# Fitting a nanobody to a Devosia head-tail adaptor protein

This site on a head-tail adaptor protein from an unclassified Devosia poses a problem of mixed chemistry. A helix carries methionine and phenylalanines beside threonine and glutamate, while nearby strands and loops offer aliphatic side chains, tyrosines and backbone polar groups. A nanobody has to cover the greasy parts without stranding the polar ones. All structures and binding effects here are predictions from modelled interfaces, not measurements.

Target: MRAGSLDRTIEITRTTTAPNPEEPWVPGEPTTSTIATVRAQLMQQSTEEFMRTFGESQEIAVAFRIRYRDDVVLTDQIVYAGTTYDLLEIKEIGRRIGLELRAKAVS

Starting nanobody: QVQLQESGGGLVQPGGSLRLSCAASGSTFGLDIMGWYRQAPGKQRELVAAIITSGRTMYADSVKGRFTISRDNAKNTVYLQMNSLKPEDTAVYYCTALRLSDAHFYWGQGTQVTVSS

Predicted starting complex, target first:
Amino acid sequence: MRAGSLDRTIEITRTTTAPNPEEPWVPGEPTTSTIATVRAQLMQQSTEEFMRTFGESQEIAVAFRIRYRDDVVLTDQIVYAGTTYDLLEIKEIGRRIGLELRAKAVS
Amino acid sequence: QVQLQESGGGLVQPGGSLRLSCAASGSTFGLDIMGWYRQAPGKQRELVAAIITSGRTMYADSVKGRFTISRDNAKNTVYLQMNSLKPEDTAVYYCTALRLSDAHFYWGQGTQVTVSS
Repeated sequence: MRAGSLDRTIEITRTTTAPNPEEPWVPGEPTTSTIATVRAQLMQQSTEEFMRTFGESQEIAVAFRIRYRDDVVLTDQIVYAGTTYDLLEIKEIGRRIGLELRAKAVS
Repeated sequence: QVQLQESGGGLVQPGGSLRLSCAASGSTFGLDIMGWYRQAPGKQRELVAAIITSGRTMYADSVKGRFTISRDNAKNTVYLQMNSLKPEDTAVYYCTALRLSDAHFYWGQGTQVTVSS
């Protein structure tokens, strides 16, 4: 993974819900925080390749590559160019070289 | 910037039909995918249908055979013909467009579709 190909910036965010301290049987308000702001490559694909991927997942998805990290989970989100994405798949590239994050737009 | 403007929503009886339109304006070069999402109250926004520049289409399983998406590339306009409407189709319908080269999603303001007897 070449550093120059990481020409975009994305935020990885996480939403957590702590128990309400006064009423622990009631979930508290969700809170969203940025766990990382990282450089990313936007993976290019043809419209034909996009259509094939849709057939597999029934989602309109895009993919980013970032340098490896071990703390990203499928319930995290990506924020990029004003759009929030849910993660669909996290794929390791090489041996701890990078991650490919496939994601669908949700807002 | 791309602005998306929906029209054609409304109230219709079960089994009825509606046609939604969405016109894109502004920097409309490279809008590879145009389409529709919907969001019912208390639910997550979900894909309904999408169409690429070549005319190939994608549909959610729940609408296949009932909805037809089309686009007029010269007018930068996408249409959704909705037939055999069910109460479960009640939602705000959002026009979308995606530029694959930069993964830039654009969203309209939404138009309400209500299917009720």

Numbering is sequential along each chain and follows no antibody scheme. Mutations are always in the binder, and each design is compared with the baseline, the best so far.

## 1. R56N, T57L, H104L

In CDR2, Arg56 forms a salt bridge with target Glu48 and lies against Met51, which the binder's Thr57 only grazes. CDR3's His104 rests on target Ala81. Computed binding is essentially unchanged, so the baseline stays. Asn56 keeps the Met51 contact, Leu57 remains peripheral, and Leu104 meets target Tyr80. The salt bridge seems dispensable, unless another mutation compensates.

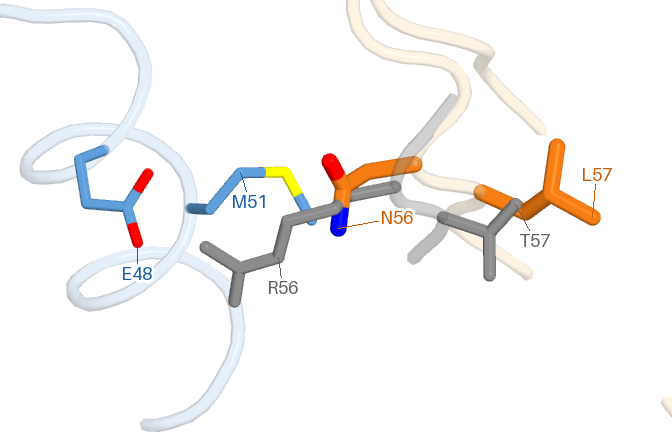
R56N and T57L near Glu48 and Met51, with old side chains gray, new ones orange and target residues blue. Here and below, any dashes link polar atoms that lie close in one sampled model; a bond that most other predictions lack is treated as absent in the text.

## 2. M58W, A103L

CDR2's Met58 lies across Phe50, Met51 and Phe54 of the target helix. CDR3's Ala103 touches target Leu42 and Val62 and makes a backbone hydrogen bond to Tyr85. Computed binding goes down, and the pair is dropped. No reliable pose emerges. A rigid indole may fit poorly where methionine can flex, but either mutation could be responsible.

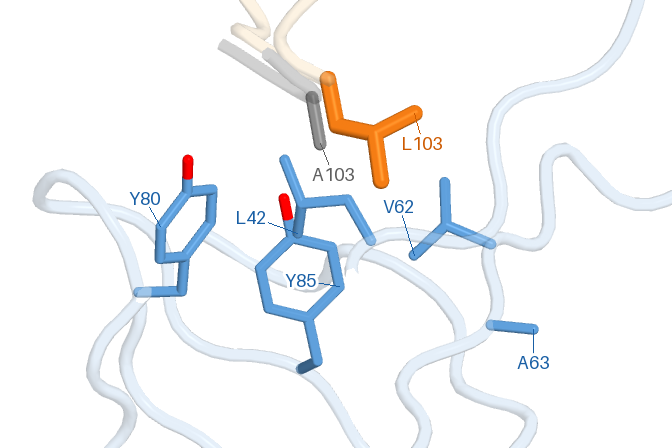
A103L among target Leu42, Val62, Tyr80 and Tyr85.

## 3. L100F, F105R

Both positions are in CDR3: Leu100 contacts target Thr47 and Phe50, and Phe105 covers target Ile60, Tyr85 and Ala105. Computed binding goes down sharply, leaving the baseline in place. The docking is uncertain, though putting a charge on that largely nonpolar patch is a plausible cost.

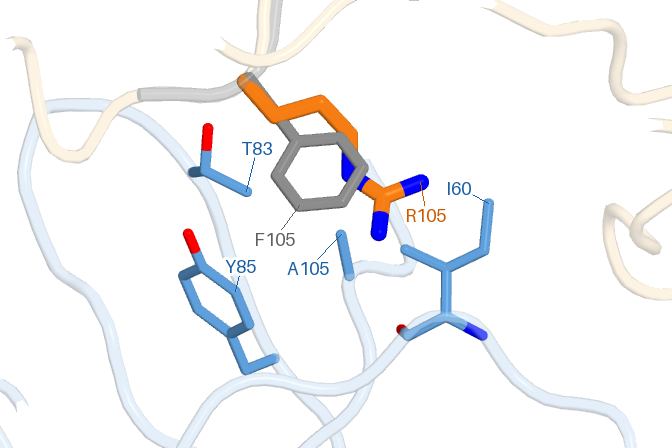
F105R laid onto the baseline pose near target Ile60, Thr83, Tyr85 and Ala105.

## 4. S54D, A103Y

Ser54 in CDR2 brushes target Glu48, while Ala103 offers only a methyl group to target Leu42 and Val62. Computed binding goes up, and this becomes the baseline. Tyr103 keeps both contacts, adds target Ala61 and hydrogen-bonds to its backbone. Asp54 finds no steady partner, so tyrosine, with a ring for packing and a polar tip, is the likelier contributor. New framework contacts also appear, however, and the binder's Asp32 and Leu100 each lose one.

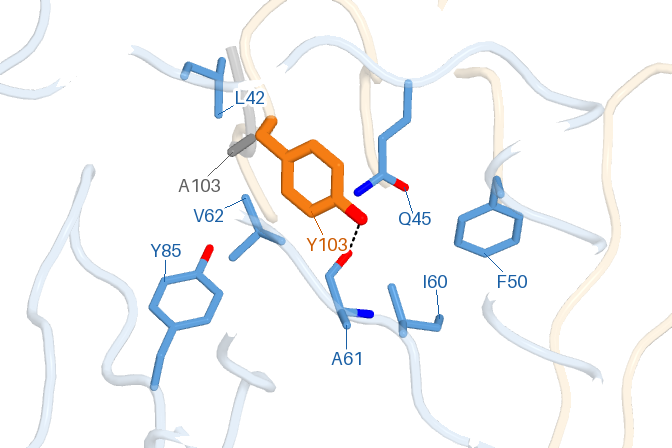
A103Y beside target Leu42, Ala61 and Val62.

## 5. M58N, L98F

Met58 spans three hydrophobic residues of the target helix, whereas CDR3's Leu98 scarcely reaches target Ile60. The result is a large drop in computed binding, and neither mutation is kept. There is no dependable pose to inspect. A short amide probably covers the helix poorly, although the added ring could also interfere.

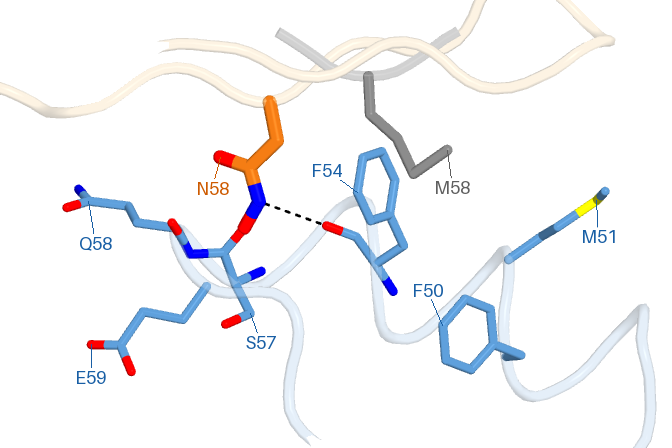
M58N near target Phe50, Met51 and Phe54.

## 6. R56L, F105A

Arg56 pairs with target Glu48 and touches Met51; Phe105 now contacts target Ile60, Thr83, Tyr85 and Ala105. Computed binding goes far down, and the baseline holds. The model cannot place this variant with confidence. Since design 1 tolerates losing the arginine, I suspect the packing lost with the phenyl ring.

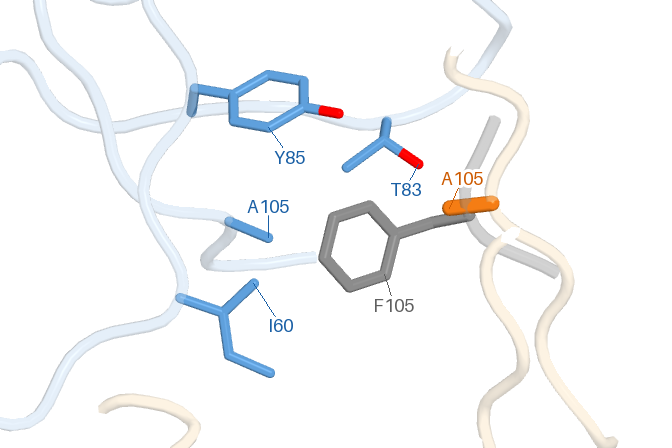
F105A superimposed on the baseline pose beside target Ile60, Thr83, Tyr85 and Ala105.

## 7. R56I, M58N, L98F

This repeats design 5's mutations at helix-facing Met58 and peripheral Leu98, and also replaces Arg56, the partner of target Glu48. Computed binding goes down steeply, so all three are discarded. Again no pose is trustworthy. The other two mutations already do this without R56I, so we learn little about isoleucine.

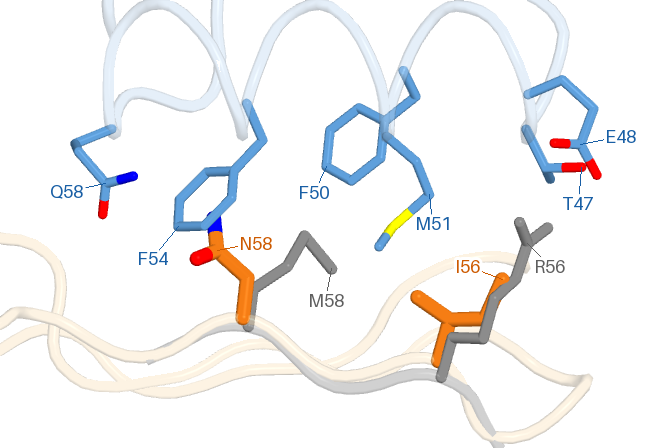
M58N and R56I laid onto the baseline pose near target Glu48, Phe50, Met51 and Phe54.

## 8. I33L, I52N, Y103H

CDR1's Ile33 touches target Phe50, and CDR2's Ile52 sits against target Thr47 and Met51. Tyr103 contacts target Leu42, Ala61 and Val62. Down goes computed binding, by a wide margin, and the baseline is retained. Histidine may be too short to reproduce tyrosine's backbone hydrogen bond, but with three mutations and no settled pose, that is conjecture.

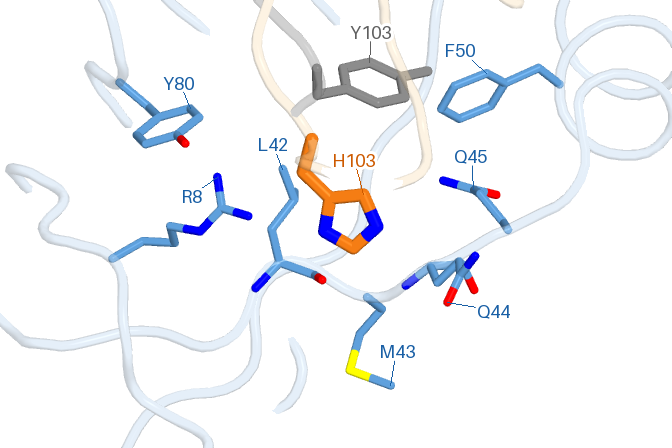
Y103H near target Leu42, Gln45, Phe50 and Tyr80.

## 9. R56S, M58N

Both original residues lie on target Met51, with Arg56 also reaching Glu48 and Met58 reaching the helix's two phenylalanines. Computed binding drops heavily, and the design is set aside. Its pose is unresolved. M58N now accompanies a large loss without L98F, which strengthens the suspicion that the helix needs methionine's nonpolar cover.

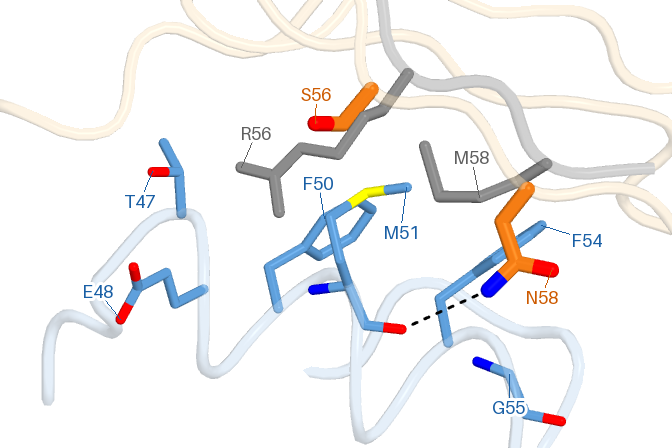
M58N and R56S near target Glu48, Phe50, Met51 and Phe54.

## 10. R56N, L100R, D102Y

Arg56 bridges to target Glu48. In CDR3, Leu100 touches target Thr47, and Asp102 makes a backbone hydrogen bond to target Tyr80. Computed binding goes a long way down, so nothing carries forward. No credible pose explains it. R56N is tolerated in design 1, pointing toward the bulkier side chains and altered charge in CDR3.

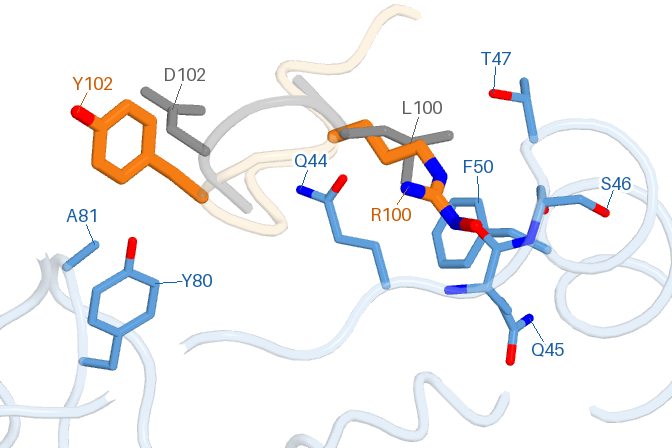
L100R and D102Y near target Gln45, Thr47, Phe50 and Tyr80.

## 11. I52S, R56I

Ile52 presses on target Thr47 and Met51, next to Arg56 and its salt bridge to target Glu48. Here computed binding goes up, giving a new baseline. Ile56 lies against Glu48 and Met51, while Ser52 only skims the helix. Binder Ile33, Met58 and Leu98 gain contacts with target Met51, Gly55 and Phe50, respectively, and the framework contacts gained in design 4 disappear. Smaller side chains may let the helix settle closer, though the two effects cannot be separated.

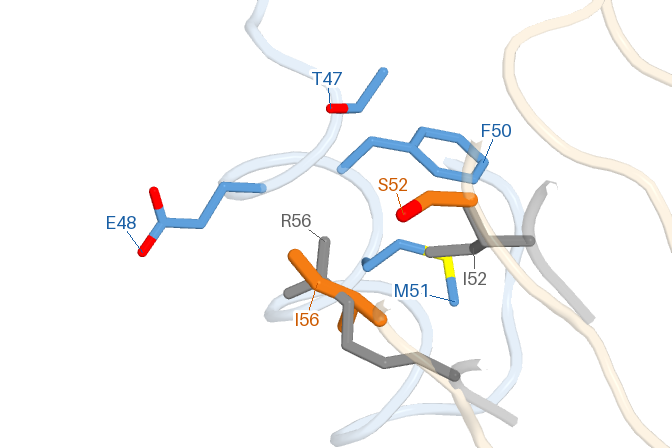
R56I and I52S beside target Thr47, Glu48, Phe50 and Met51.

## 12. T53S, H104I, F105L

CDR2's Thr53 has no stable contact, His104 rests on target Ala81, and Phe105 by now touches only target Ile60. Computed binding goes up, and all three mutations join the baseline. Leu105 keeps Ile60, while Ser53 and Ile104 just graze target Thr47 and Ala81. Binder Ala50 and Ser52 now pack against target Phe54 and Met51. These contacts do not clearly explain the gain, but leucine seems to supply hydrophobic bulk that alanine and arginine do not.

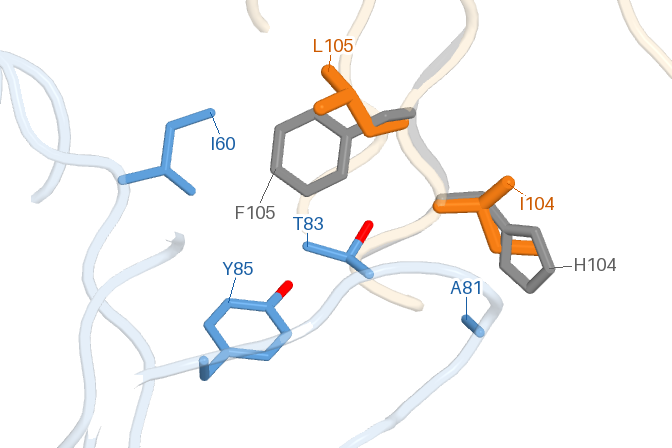
F105L and H104I near target Ile60, Ala81, Thr83 and Tyr85.

## 13. D32E, M58N

CDR1's Asp32 contacts target Thr47, and Met58 now stretches over target Met51, Phe54, Gly55 and Gln58. Computed binding goes down, and the baseline stands. Asn58 hydrogen-bonds to the Met51 backbone but gives up Phe54 and Gln58, while Glu32 hardly meets Thr47. The new bond apparently does not repay the lost packing.

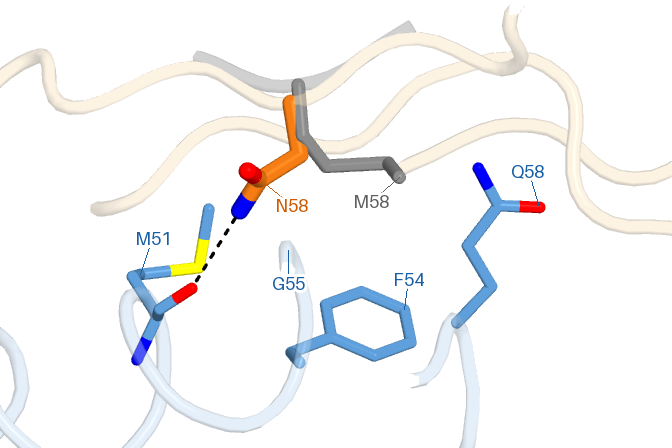
M58N beside target Met51, Phe54, Gly55 and Gln58.

## 14. S52I, M58D

Ser52 touches target Met51, which Met58 also covers along with Phe54, Gly55 and Gln58. A large fall in computed binding follows, and neither mutation survives. Ile52 regains its old helix contacts, but Asp58 holds only Phe54, and binder Ile33, Asp54 and Ile56 each lose a helix contact. A carboxylate on this greasy face is probably costly, and the restored isoleucine may prop the helix away.

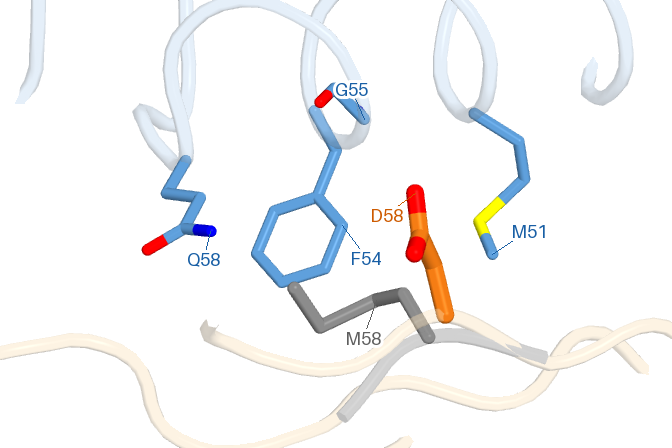
M58D near target Met51, Phe54, Gly55 and Gln58.

## 15. D32N, I56V, Y103N

Asp32 touches target Thr47, and Ile56 covers target Glu48 and Met51. Tyr103 now packs against target Leu42, Phe50, Ala61, Val62 and Tyr80, with hydrogen bonds to Gln45 and the Ala61 backbone. Computed binding goes down, so the baseline is unchanged. Asn32 and Asn103 hydrogen-bond to target Thr47 and Tyr85, respectively, but Asn103 keeps only Leu42 and Val62 of the tyrosine's partners, and Val56 barely reaches Met51. Reduced packing is the likely cost.

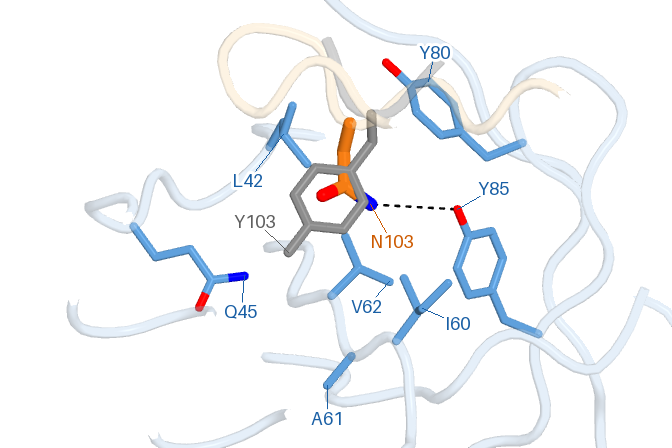
Y103N among target Leu42, Ala61, Val62, Tyr80 and Tyr85.

## 16. I56S, Y59F

Ile56 lies on target Glu48 and Met51, while CDR2's Tyr59 brushes target Gln58. Computed binding stays about level, and the baseline is kept. Ser56 still touches Met51 and Phe59 remains marginal. Binder Asp54 and Tyr103 lose contacts with target Thr47 and Tyr80 at little apparent cost, and position 56 again looks permissive.

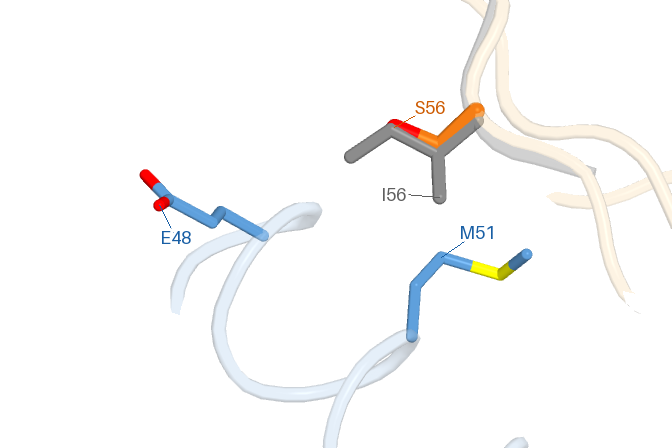
I56S beside target Glu48 and Met51.

## What this target wants

Design 12 is the best overall, carrying I52S, T53S, S54D, R56I, A103Y, H104I and F105L. Its computed binding is far above the start's, with moderate confidence in the modelled interface.

Final nanobody: QVQLQESGGGLVQPGGSLRLSCAASGSTFGLDIMGWYRQAPGKQRELVAAISSDGITMYADSVKGRFTISRDNAKNTVYLQMNSLKPEDTAVYYCTALRLSDYILYWGQGTQVTVSS

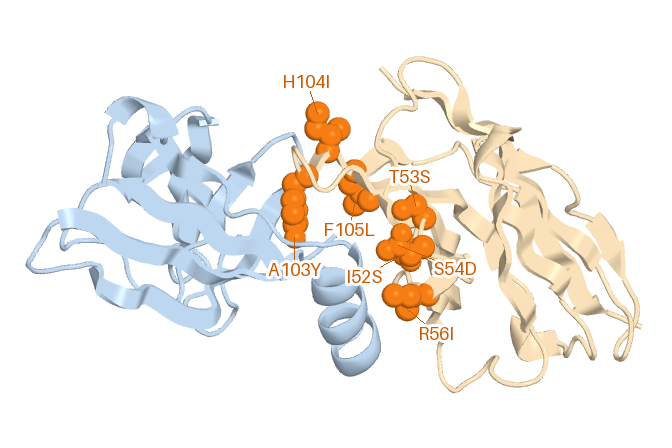
The final complex, with the target pale blue, the binder pale orange and mutated side chains as orange spheres.

The predictions favor nonpolar cover for the target helix at Phe50, Met51 and Phe54, supplied by binder Met58 with Ile33, Leu47, Ala50, Leu98 and Leu100. Small serine suits binder position 52, at least alongside Ile56. Position 56 accepts several side chains and seems not to need a salt bridge to target Glu48.

Against the target's strands, the models favor tyrosine at binder position 103, packing on Leu42 and Val62 while hydrogen-bonding to the Ala61 backbone. Binder Ser101 and Asp102 add backbone hydrogen bonds, and position 105 appears to need a sizeable hydrophobe, such as leucine, against target Ile60.

The predictions argue against tryptophan or short polar residues at binder position 58, smaller residues in place of Tyr103, and alanine or arginine at 105. Each was tried only alongside other mutations, so these are inferences, and the best supported is to keep Met58.